Client: The target is competence protein ComFB from Alteromonadales, possibly just one domain of it: MTWDDDIHNVYEKLVVEYVEGLEMEKTHDHDFIADMCCVVLNKLPSRYIRHDVDMQFYLTDSEREEMQERVAHAVNAALVKLQNKNSREE

The starting binder is a nanobody, numbered sequentially along its chain: QVQLVESGGGLVQAGGSLRLSCAASGIIIFIVGMAWYRQDPGKQRALVARIDRGDSTDYDDSVKGRFTISRDNAKNTVHLQMNSLKPEDTAVYYCNARYKFVNEEYWGQGTQVTVSS

Here is the predicted structure of the unmutated complex.
């Protein structure tokens, strides 16, 4: 019995949803996307919820909209930062 | 990186129509406010039309009934349908994306619209 498996950061789901909405897997490999998601989640505030609680029940529509914007902004910032680090010089 | 690319500008006679498009990449347009602005030489950019996340629209009084803003979420594109064009509509038109909760926005490079008499 592992109750610790029931605890999730809400932002994890929101980040995945945004990355899928951008269709990033068509232009970036899995390792790049995973690295970016770690950067993004480390810059977002923590918002924990139990796995079996419906996020719509826990969040107002306004809270969800604001959290979605925070995710979008953080992903863009992370992409700029990671692309600058990966400059190619030959 | 967020990019907004405008197209559809050009030269048209007064009374004519144009359809501007703004293709977005690096951002999903249905989560932000989208707008069109225009700028005359030597003046500040002025709001023409805005469409919010919930599809609520707002227009400058000078274009109401002539211009229609819309978005195509599947193509990640925003449009401005411009009908009954007047010479005073001549300007550079800019696409704008603005977050509601994070104070940040993005601009396209603009597209020229010229309306001749």
């Amino acid at each position: 019995m592992t109750w610790d498996d029931d605890i999730h950061n809400v932002y994890e789901k929101l980040v995945v949803e945004y990355v899928e909405g951008l269709e990033m897997e068509k232009t970036h490999d899995h390792d790049f996307i995973a690295d970016m998601c770690c950067v993004v989640l480390n810059k977002l505030p923590s918002r924990y919820i139990r796995h079996d609680v419906d996020m719509q029940f826990y969040l107002t529509d306004s809270e969800r909209e604001e959290m979605q914007e925070r995710v979008a902004h953080a992903v863009n910032a992370a992409l700029v930062k990671l692309q600058n680090k990966n400059s190619r010089e030959e | 990186q967020v990019q907004l690319v405008e197209s559809g500008g050009g030269l048209v006679q007064a009374g004519g129509s144009l359809r501007l498009s703004c293709a977005a990449s690096g951002i999903i347009i249905f989560i932000v406010g989208m707008a069109w602005y225009r700028q005359d030489p030597g003046k500040q950019r002025a709001l023409v039309a805005r469409i919010d996340r919930g599809d609520s629209t707002d227009y400058d009084d000078s274009v109401k009934g002539r211009f229609t803003i819309s978005r195509d979420n599947a193509k990640n594109t925003v449009h401005l349908q411009m009908n009954s064009l007047k010479p005073e509509d001549t300007a550079v038109y800019y696409c704008n994306a603005r977050y509601k909760f994070v104070n940040e926005e993005y601009w396209g490079q603009g597209t020229q619209v010229t309306v001749s008499s």

Where does it sit?

Consultant: On a helical face. The binder's CDR1 loop rests Ile28 against target Tyr18, Gly21 and Leu22. In CDR3, Tyr99 lies on target Glu69, Ala72 and His73, and Phe101 on Glu65, Glu66 and Glu69, while the backbone of residues 100 to 102 hydrogen-bonds to Glu69. All structures and mutation effects here are inferred from a structure prediction model, not measured.

Client: What does the binder mutation F30R do in CDR1?

Consultant: It makes binding more likely, by the model, and becomes the parent sequence, the best so far, on which further trials build. Neither Phe30 nor Arg30 holds a steady target contact, and binder Tyr99 loses its packing on target His73, so the contacts don't explain the gain.

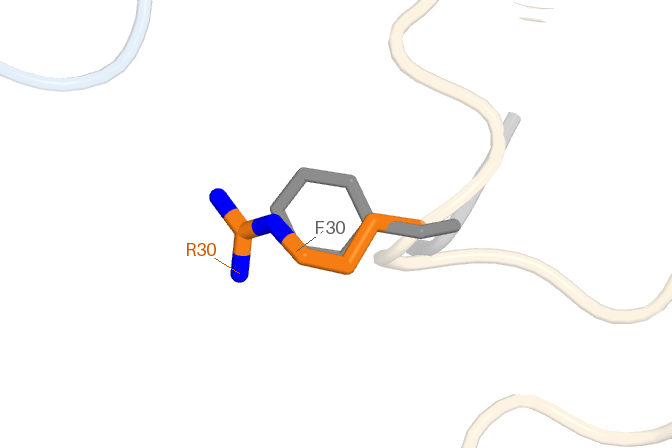
F30R, with the old side chain gray and the new one orange; target residues, blue in these close-ups, are too distant to appear. Only one of the repeated predictions is pictured each time, with dashes for its possible hydrogen bonds; the text follows the consensus of the predictions, so the two can differ.

Client: What about F101M with E104T, both in CDR3?

Consultant: That pair is far less likely to bind, by the model. In the parent sequence, Phe101 covers three target glutamates and Glu104 lies against target His73; the variant has no dependable placement. Flexible methionine may be a poor substitute for a flat ring, but the shorter threonine could also be responsible.

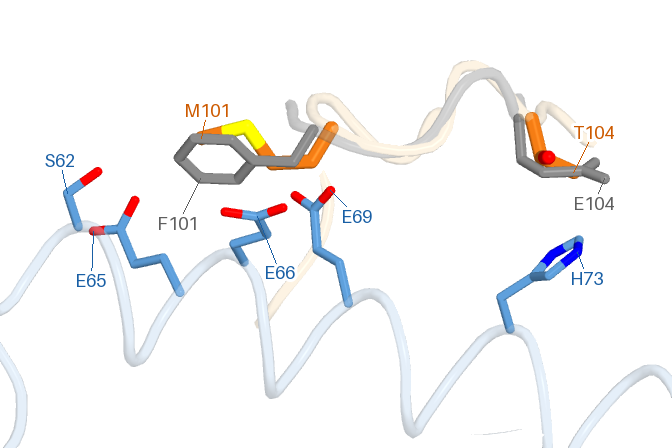
F101M and E104T beside target Glu65, Glu66, Glu69 and His73.

Client: And Y99S with F101K?

Consultant: The predicted chance of binding falls sharply. Both CDR3 rings flanking target Glu69 are gone, and the model cannot settle on a position. Lysine might seem suited to an acidic patch, but any attraction apparently fails to make up for the lost packing.

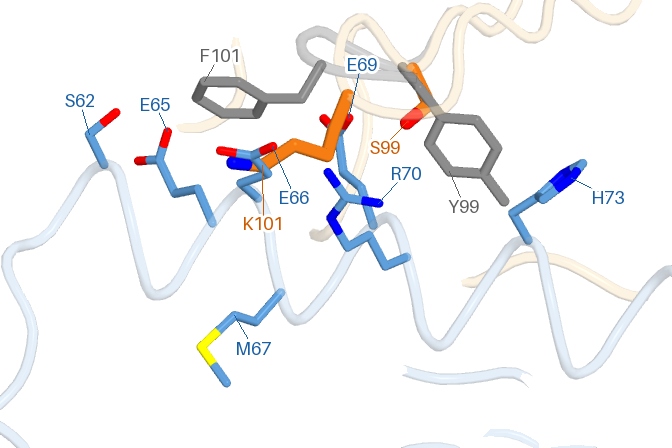
Y99S and F101K overlaid near target Glu65, Glu66, Glu69 and His73.

Client: How do I27S and I28L fare in CDR1?

Consultant: The model finds binding much less likely. Ile27 only grazes target Tyr18 and Leu22, whereas Ile28 sits against both and Gly21. With the new arrangement uncertain, either the polar serine or leucine's different branching could be the cause.

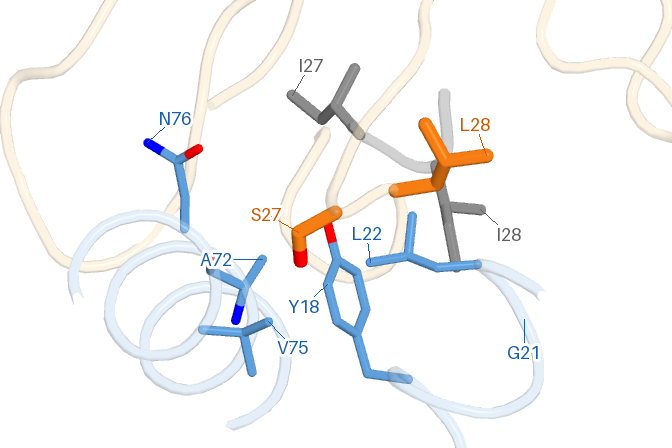
I27S and I28L overlaid near target Tyr18, Gly21 and Leu22.

Client: What happens with F101I and Y106F in CDR3?

Consultant: Binding becomes less likely, by the model, and no reliable arrangement emerges. Isoleucine lacks the broad face Phe101 lays on the target glutamates, while phenylalanine lacks the hydroxyl of Tyr106, which hydrogen-bonds to target Asn76 in the parent sequence. Either loss could matter.

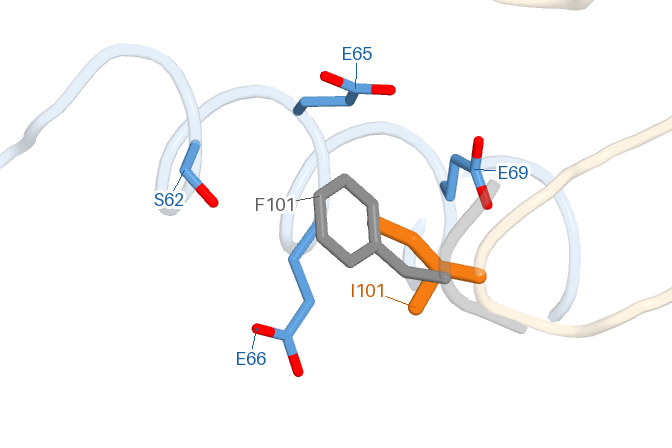
F101I beside target Ser62, Glu65, Glu66 and Glu69.

Client: And G26E with I27L in CDR1?

Consultant: This variant is predicted to be far less likely to bind. Both original residues merely brush target Tyr18 and Leu22, and the new placement is uncertain, so contacts explain little. Replacing glycine might restrict the loop's shape, and glutamate adds charge near a hydrophobic patch.

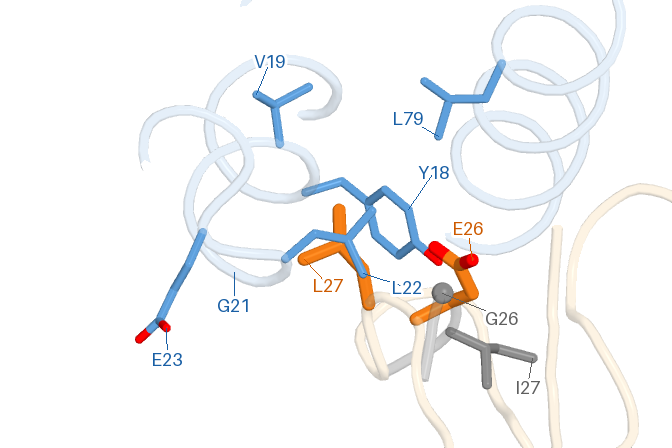
G26E and I27L overlaid near target Tyr18, Gly21, Leu22 and Glu23.

Client: What does Y99F do alone?

Consultant: The model sees about the same likelihood of binding, so the parent sequence stays. Phe99 keeps the packing on target Glu69 and Ala72 and adds His73, while binder Val102 stops packing on Glu69. The hydroxyl seems dispensable.

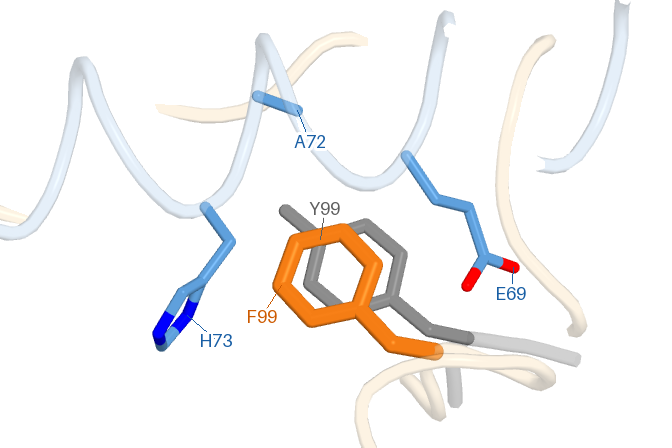
Y99F beside target Glu69, Ala72 and His73.

Client: And Y99K?

Consultant: Much less likely to bind, by the model. The ring on target Glu69 and Ala72 gives way to a flexible, charged chain, and the binder has no clear placement. As a lone mutation, it suggests that the ring is worth more than a charge opposite Glu69.

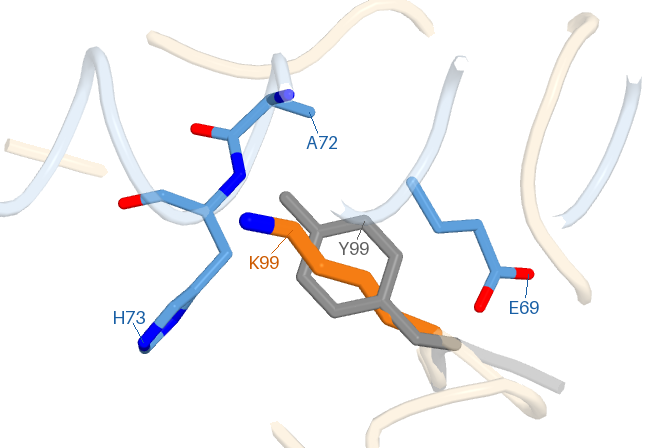
Y99K overlaid near target Glu69, Ala72 and His73.

Client: What about Y99R?

Consultant: Here too, binding is far less likely by the model, with no trustworthy arrangement. Arginine has a flat end group, but it is charged and strongly hydrated, probably a poor replacement for a ring resting on target Ala72 and the carbon chain of Glu69.

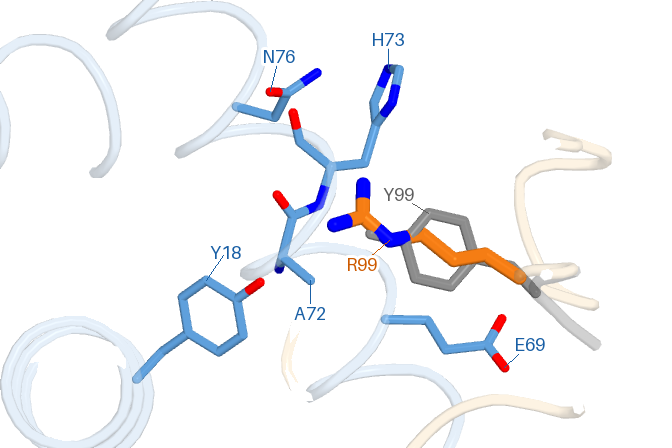
Y99R overlaid near target Glu69, Ala72, His73 and Asn76.

Client: How about I27L with I28M in CDR1?

Consultant: Predicted binding is about as likely as before, and the pair is not kept. Leu27 remains peripheral. Met28 preserves the packing on target Tyr18, Gly21 and Leu22 and adds a backbone hydrogen bond to Tyr18, while binder Ile31 shifts from Tyr18 to Ala72. Leu27 being tolerated here casts suspicion on G26E in its earlier pairing.

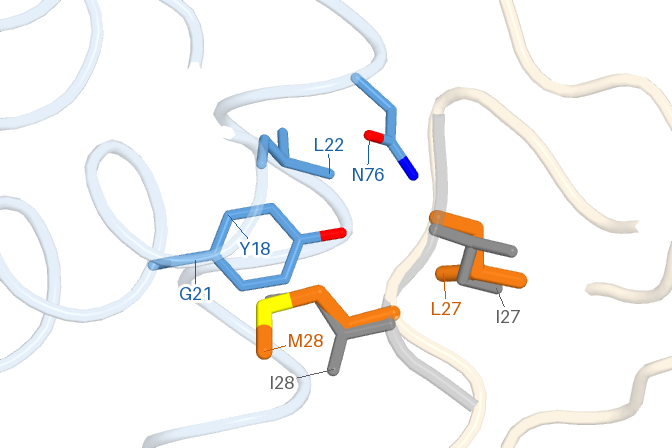
I27L and I28M beside target Tyr18, Gly21, Leu22 and Asn76.

Client: And I31H, in the same loop?

Consultant: By the model, it is less likely to bind. Ile31 leans on target Tyr18, whereas the histidine variant cannot be placed with confidence. A rigid, polar ring may fit this spot poorly.

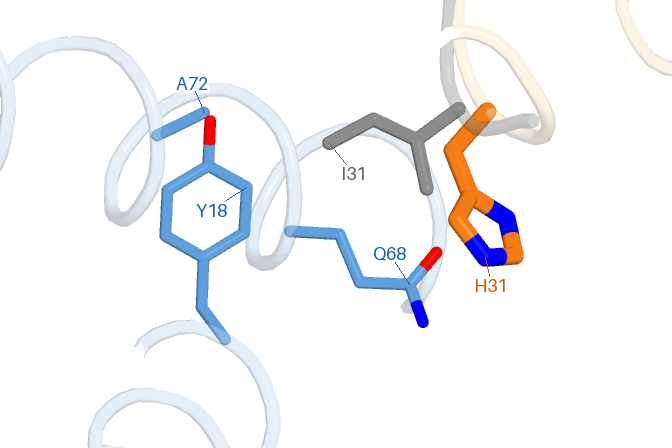
I31H overlaid near target Tyr18, Gln68 and Ala72.

Client: What comes of I31S with F101Y?

Consultant: Together they make binding more likely, by the model, and form the new parent sequence. Small Ser31 both touches and hydrogen-bonds to target Tyr18. Tyr101 keeps the ring's contacts and adds a hydrogen bond to target Glu65. Binder Arg30 now reaches target Gly21, as Ile28 leaves Tyr18 and Gly21. Neither mutation can be credited alone.

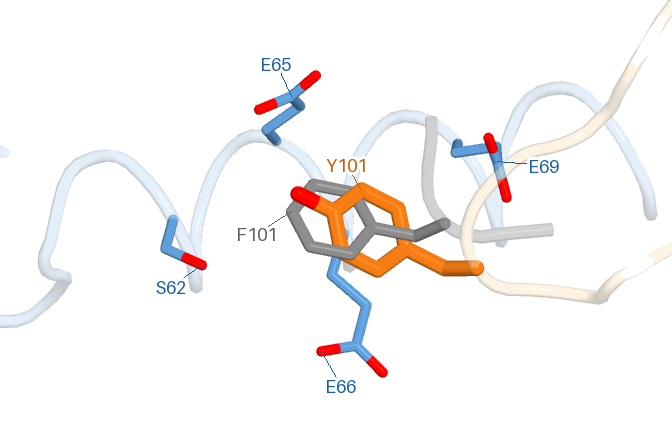
F101Y beside target Ser62, Glu65, Glu66 and Glu69.

Client: And R53G in CDR2, with Y101F?

Consultant: The predicted likelihood of binding rises, and both are carried forward. Arg53 gives up its packing on target Gln68 and a hydrogen bond to the Glu65 backbone. Phe101 retains its packing but loses the hydrogen bond to Glu65. Binder Arg30 takes over target Tyr18 from Ser31, and binder Asp52 ends up near the like-charged Glu65. The contacts don't readily explain the gain; removing a bulky arginine may let the loops settle better.

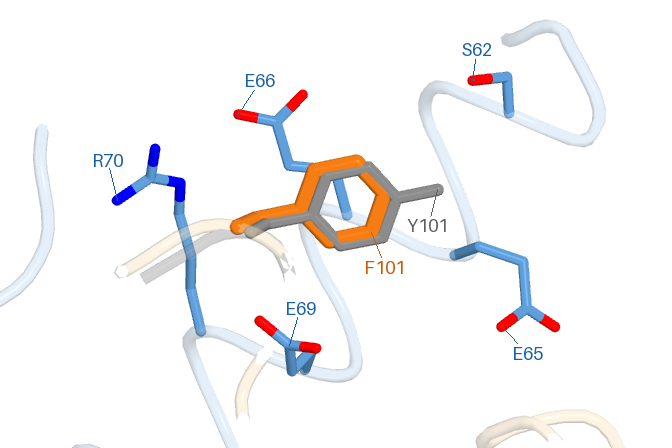
Y101F beside target Glu65, Glu66, Glu69 and Arg70.

Client: What do R30Y and Y99F do?

Consultant: They leave the modelled chance of binding roughly unchanged, and the parent sequence stands. Tyr30 covers target Tyr18, Gly21 and Leu22 as Arg30 does, though without the backbone hydrogen bond to Tyr18. Phe99 holds target Glu69 and His73 and adds Ala72. Position 30 may need bulk more than charge.

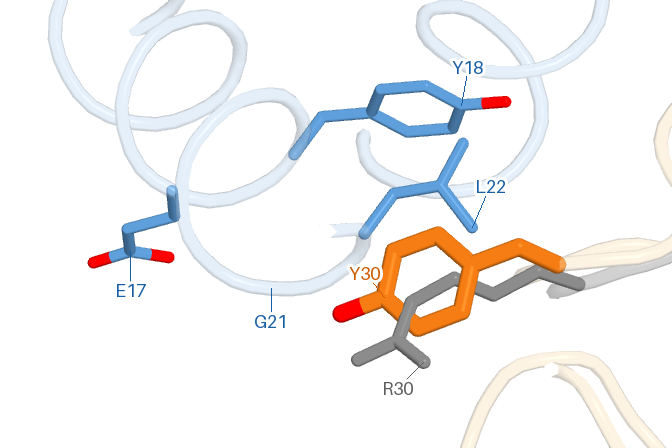
R30Y beside target Glu17, Tyr18, Gly21 and Leu22.

Client: And G54N in CDR2, with Y99K?

Consultant: Far less likely to bind, by the model, with no settled position. Gly54 has no consistent target contact, while Tyr99 lies on target Glu69 and His73. Given what Y99K does alone, it is the likelier cause.

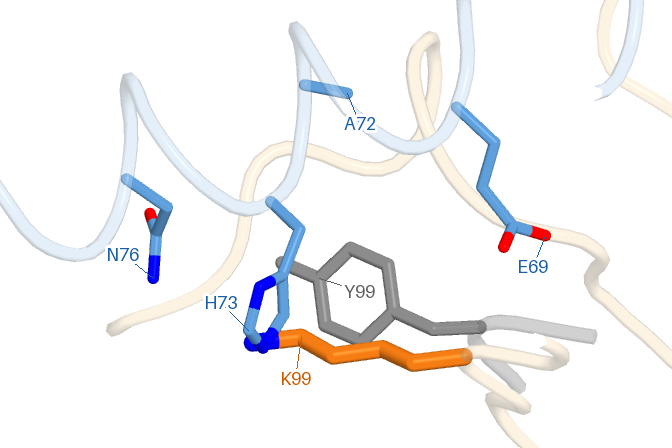
Y99K overlaid near target Glu69, Ala72, His73 and Asn76.

Client: What about D52T in CDR2, with V102F in CDR3?

Consultant: The model rates this pair more likely to bind, and it becomes the parent sequence. Neutral Thr52 hydrogen-bonds to target Glu65, where Asp52 presents a like charge. The larger Phe102 extends valine's contact with target His73 to Arg70. Binder Tyr99 also gains a hydrogen bond to target Asn76. Less repulsion and wider packing are both plausible causes, and this trial cannot separate them.

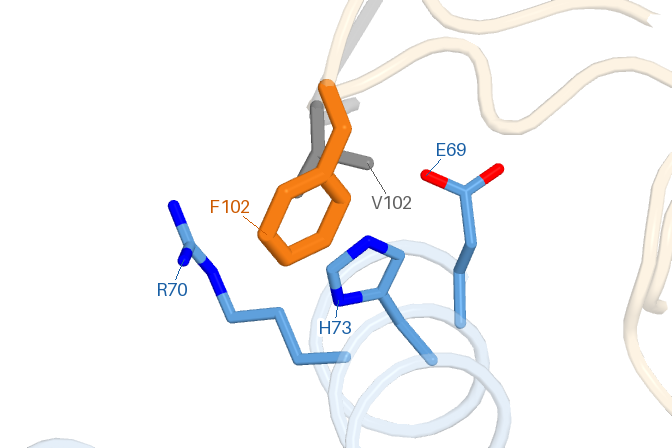
V102F beside target Glu69, Arg70 and His73.

Client: How do G26P in CDR1 and E104R in CDR3 fare?

Consultant: Binding is much less likely by the model, and the arrangement is unresolved. Gly26 only skims target Asn76, but proline could distort the loop. Glu104 hydrogen-bonds to target His73, and arginine reverses its charge. Either may be to blame.

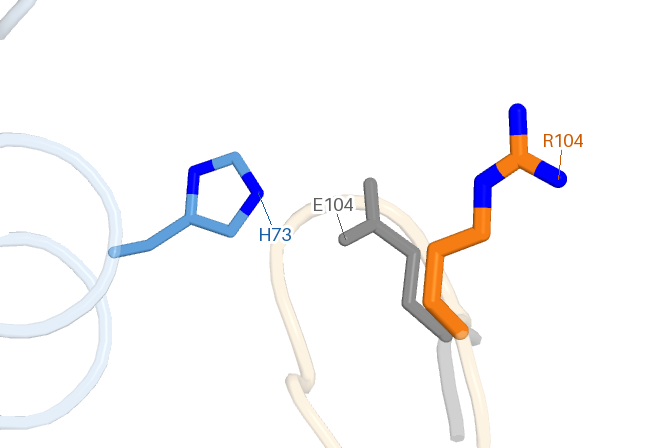
E104R overlaid near target His73.

Client: And Y99T with F101I?

Consultant: The modelled likelihood of binding drops steeply. Without the two rings around target Glu69, the binder adopts a different pose: Thr99 touches target Glu17, and Ile101 lies on Lys13, Val16 and Glu17. This suggests that the rings hold CDR3 at its original site.

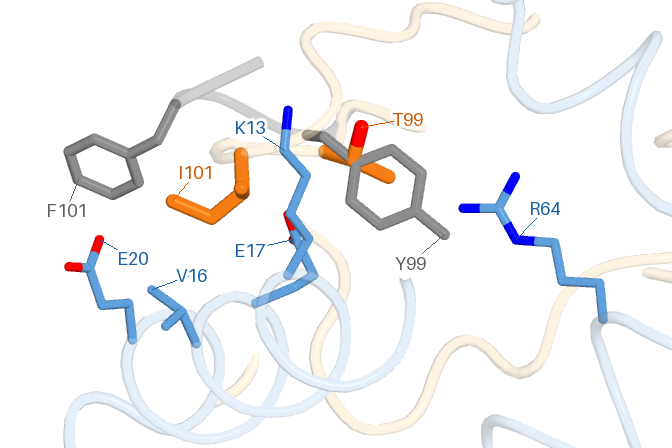
Y99T and F101I, with the binders superimposed, near target Lys13, Val16 and Glu17.

Client: Which design comes out best overall?

Consultant: The one carrying F30R, I31S, D52T, R53G and V102F: QVQLVESGGGLVQAGGSLRLSCAASGIIIRSVGMAWYRQDPGKQRALVARITGGDSTDYDDSVKGRFTISRDNAKNTVHLQMNSLKPEDTAVYYCNARYKFFNEEYWGQGTQVTVSS

By the model, it is far more likely to bind than the start, though its predicted interface is only moderately confident.

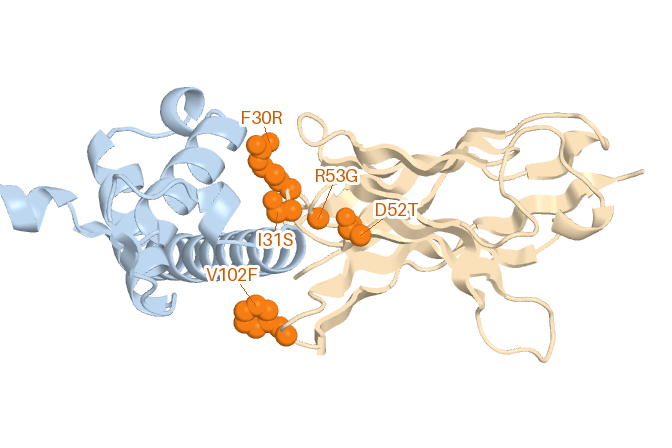
The final complex, target pale blue and binder pale orange, with side chains that differ from the start as orange spheres.

Client: So what does this target want from a binder?

Consultant: The predictions favor aromatic rings at binder positions 99 and 101, either tyrosine or phenylalanine, flanking target Glu69 while the CDR3 backbone hydrogen-bonds to it. The best design adds Phe102 against target Arg70 and His73, and keeps Glu104 bonded to His73.

At target Tyr18, Gly21 and Leu22, they favor a large side chain at binder position 30, arginine or tyrosine, with hydrophobic isoleucine or methionine at 28. Small Ser31, neutral Thr52 facing target Glu65, and Gly53 also feature, although each arrives with another mutation.

They disfavor lysine or arginine at 99, despite the acidic surface, and histidine at 31. Non-aromatic residues at 101 and replacements for Gly26 or Glu104 also look risky, but that evidence comes only from paired mutations.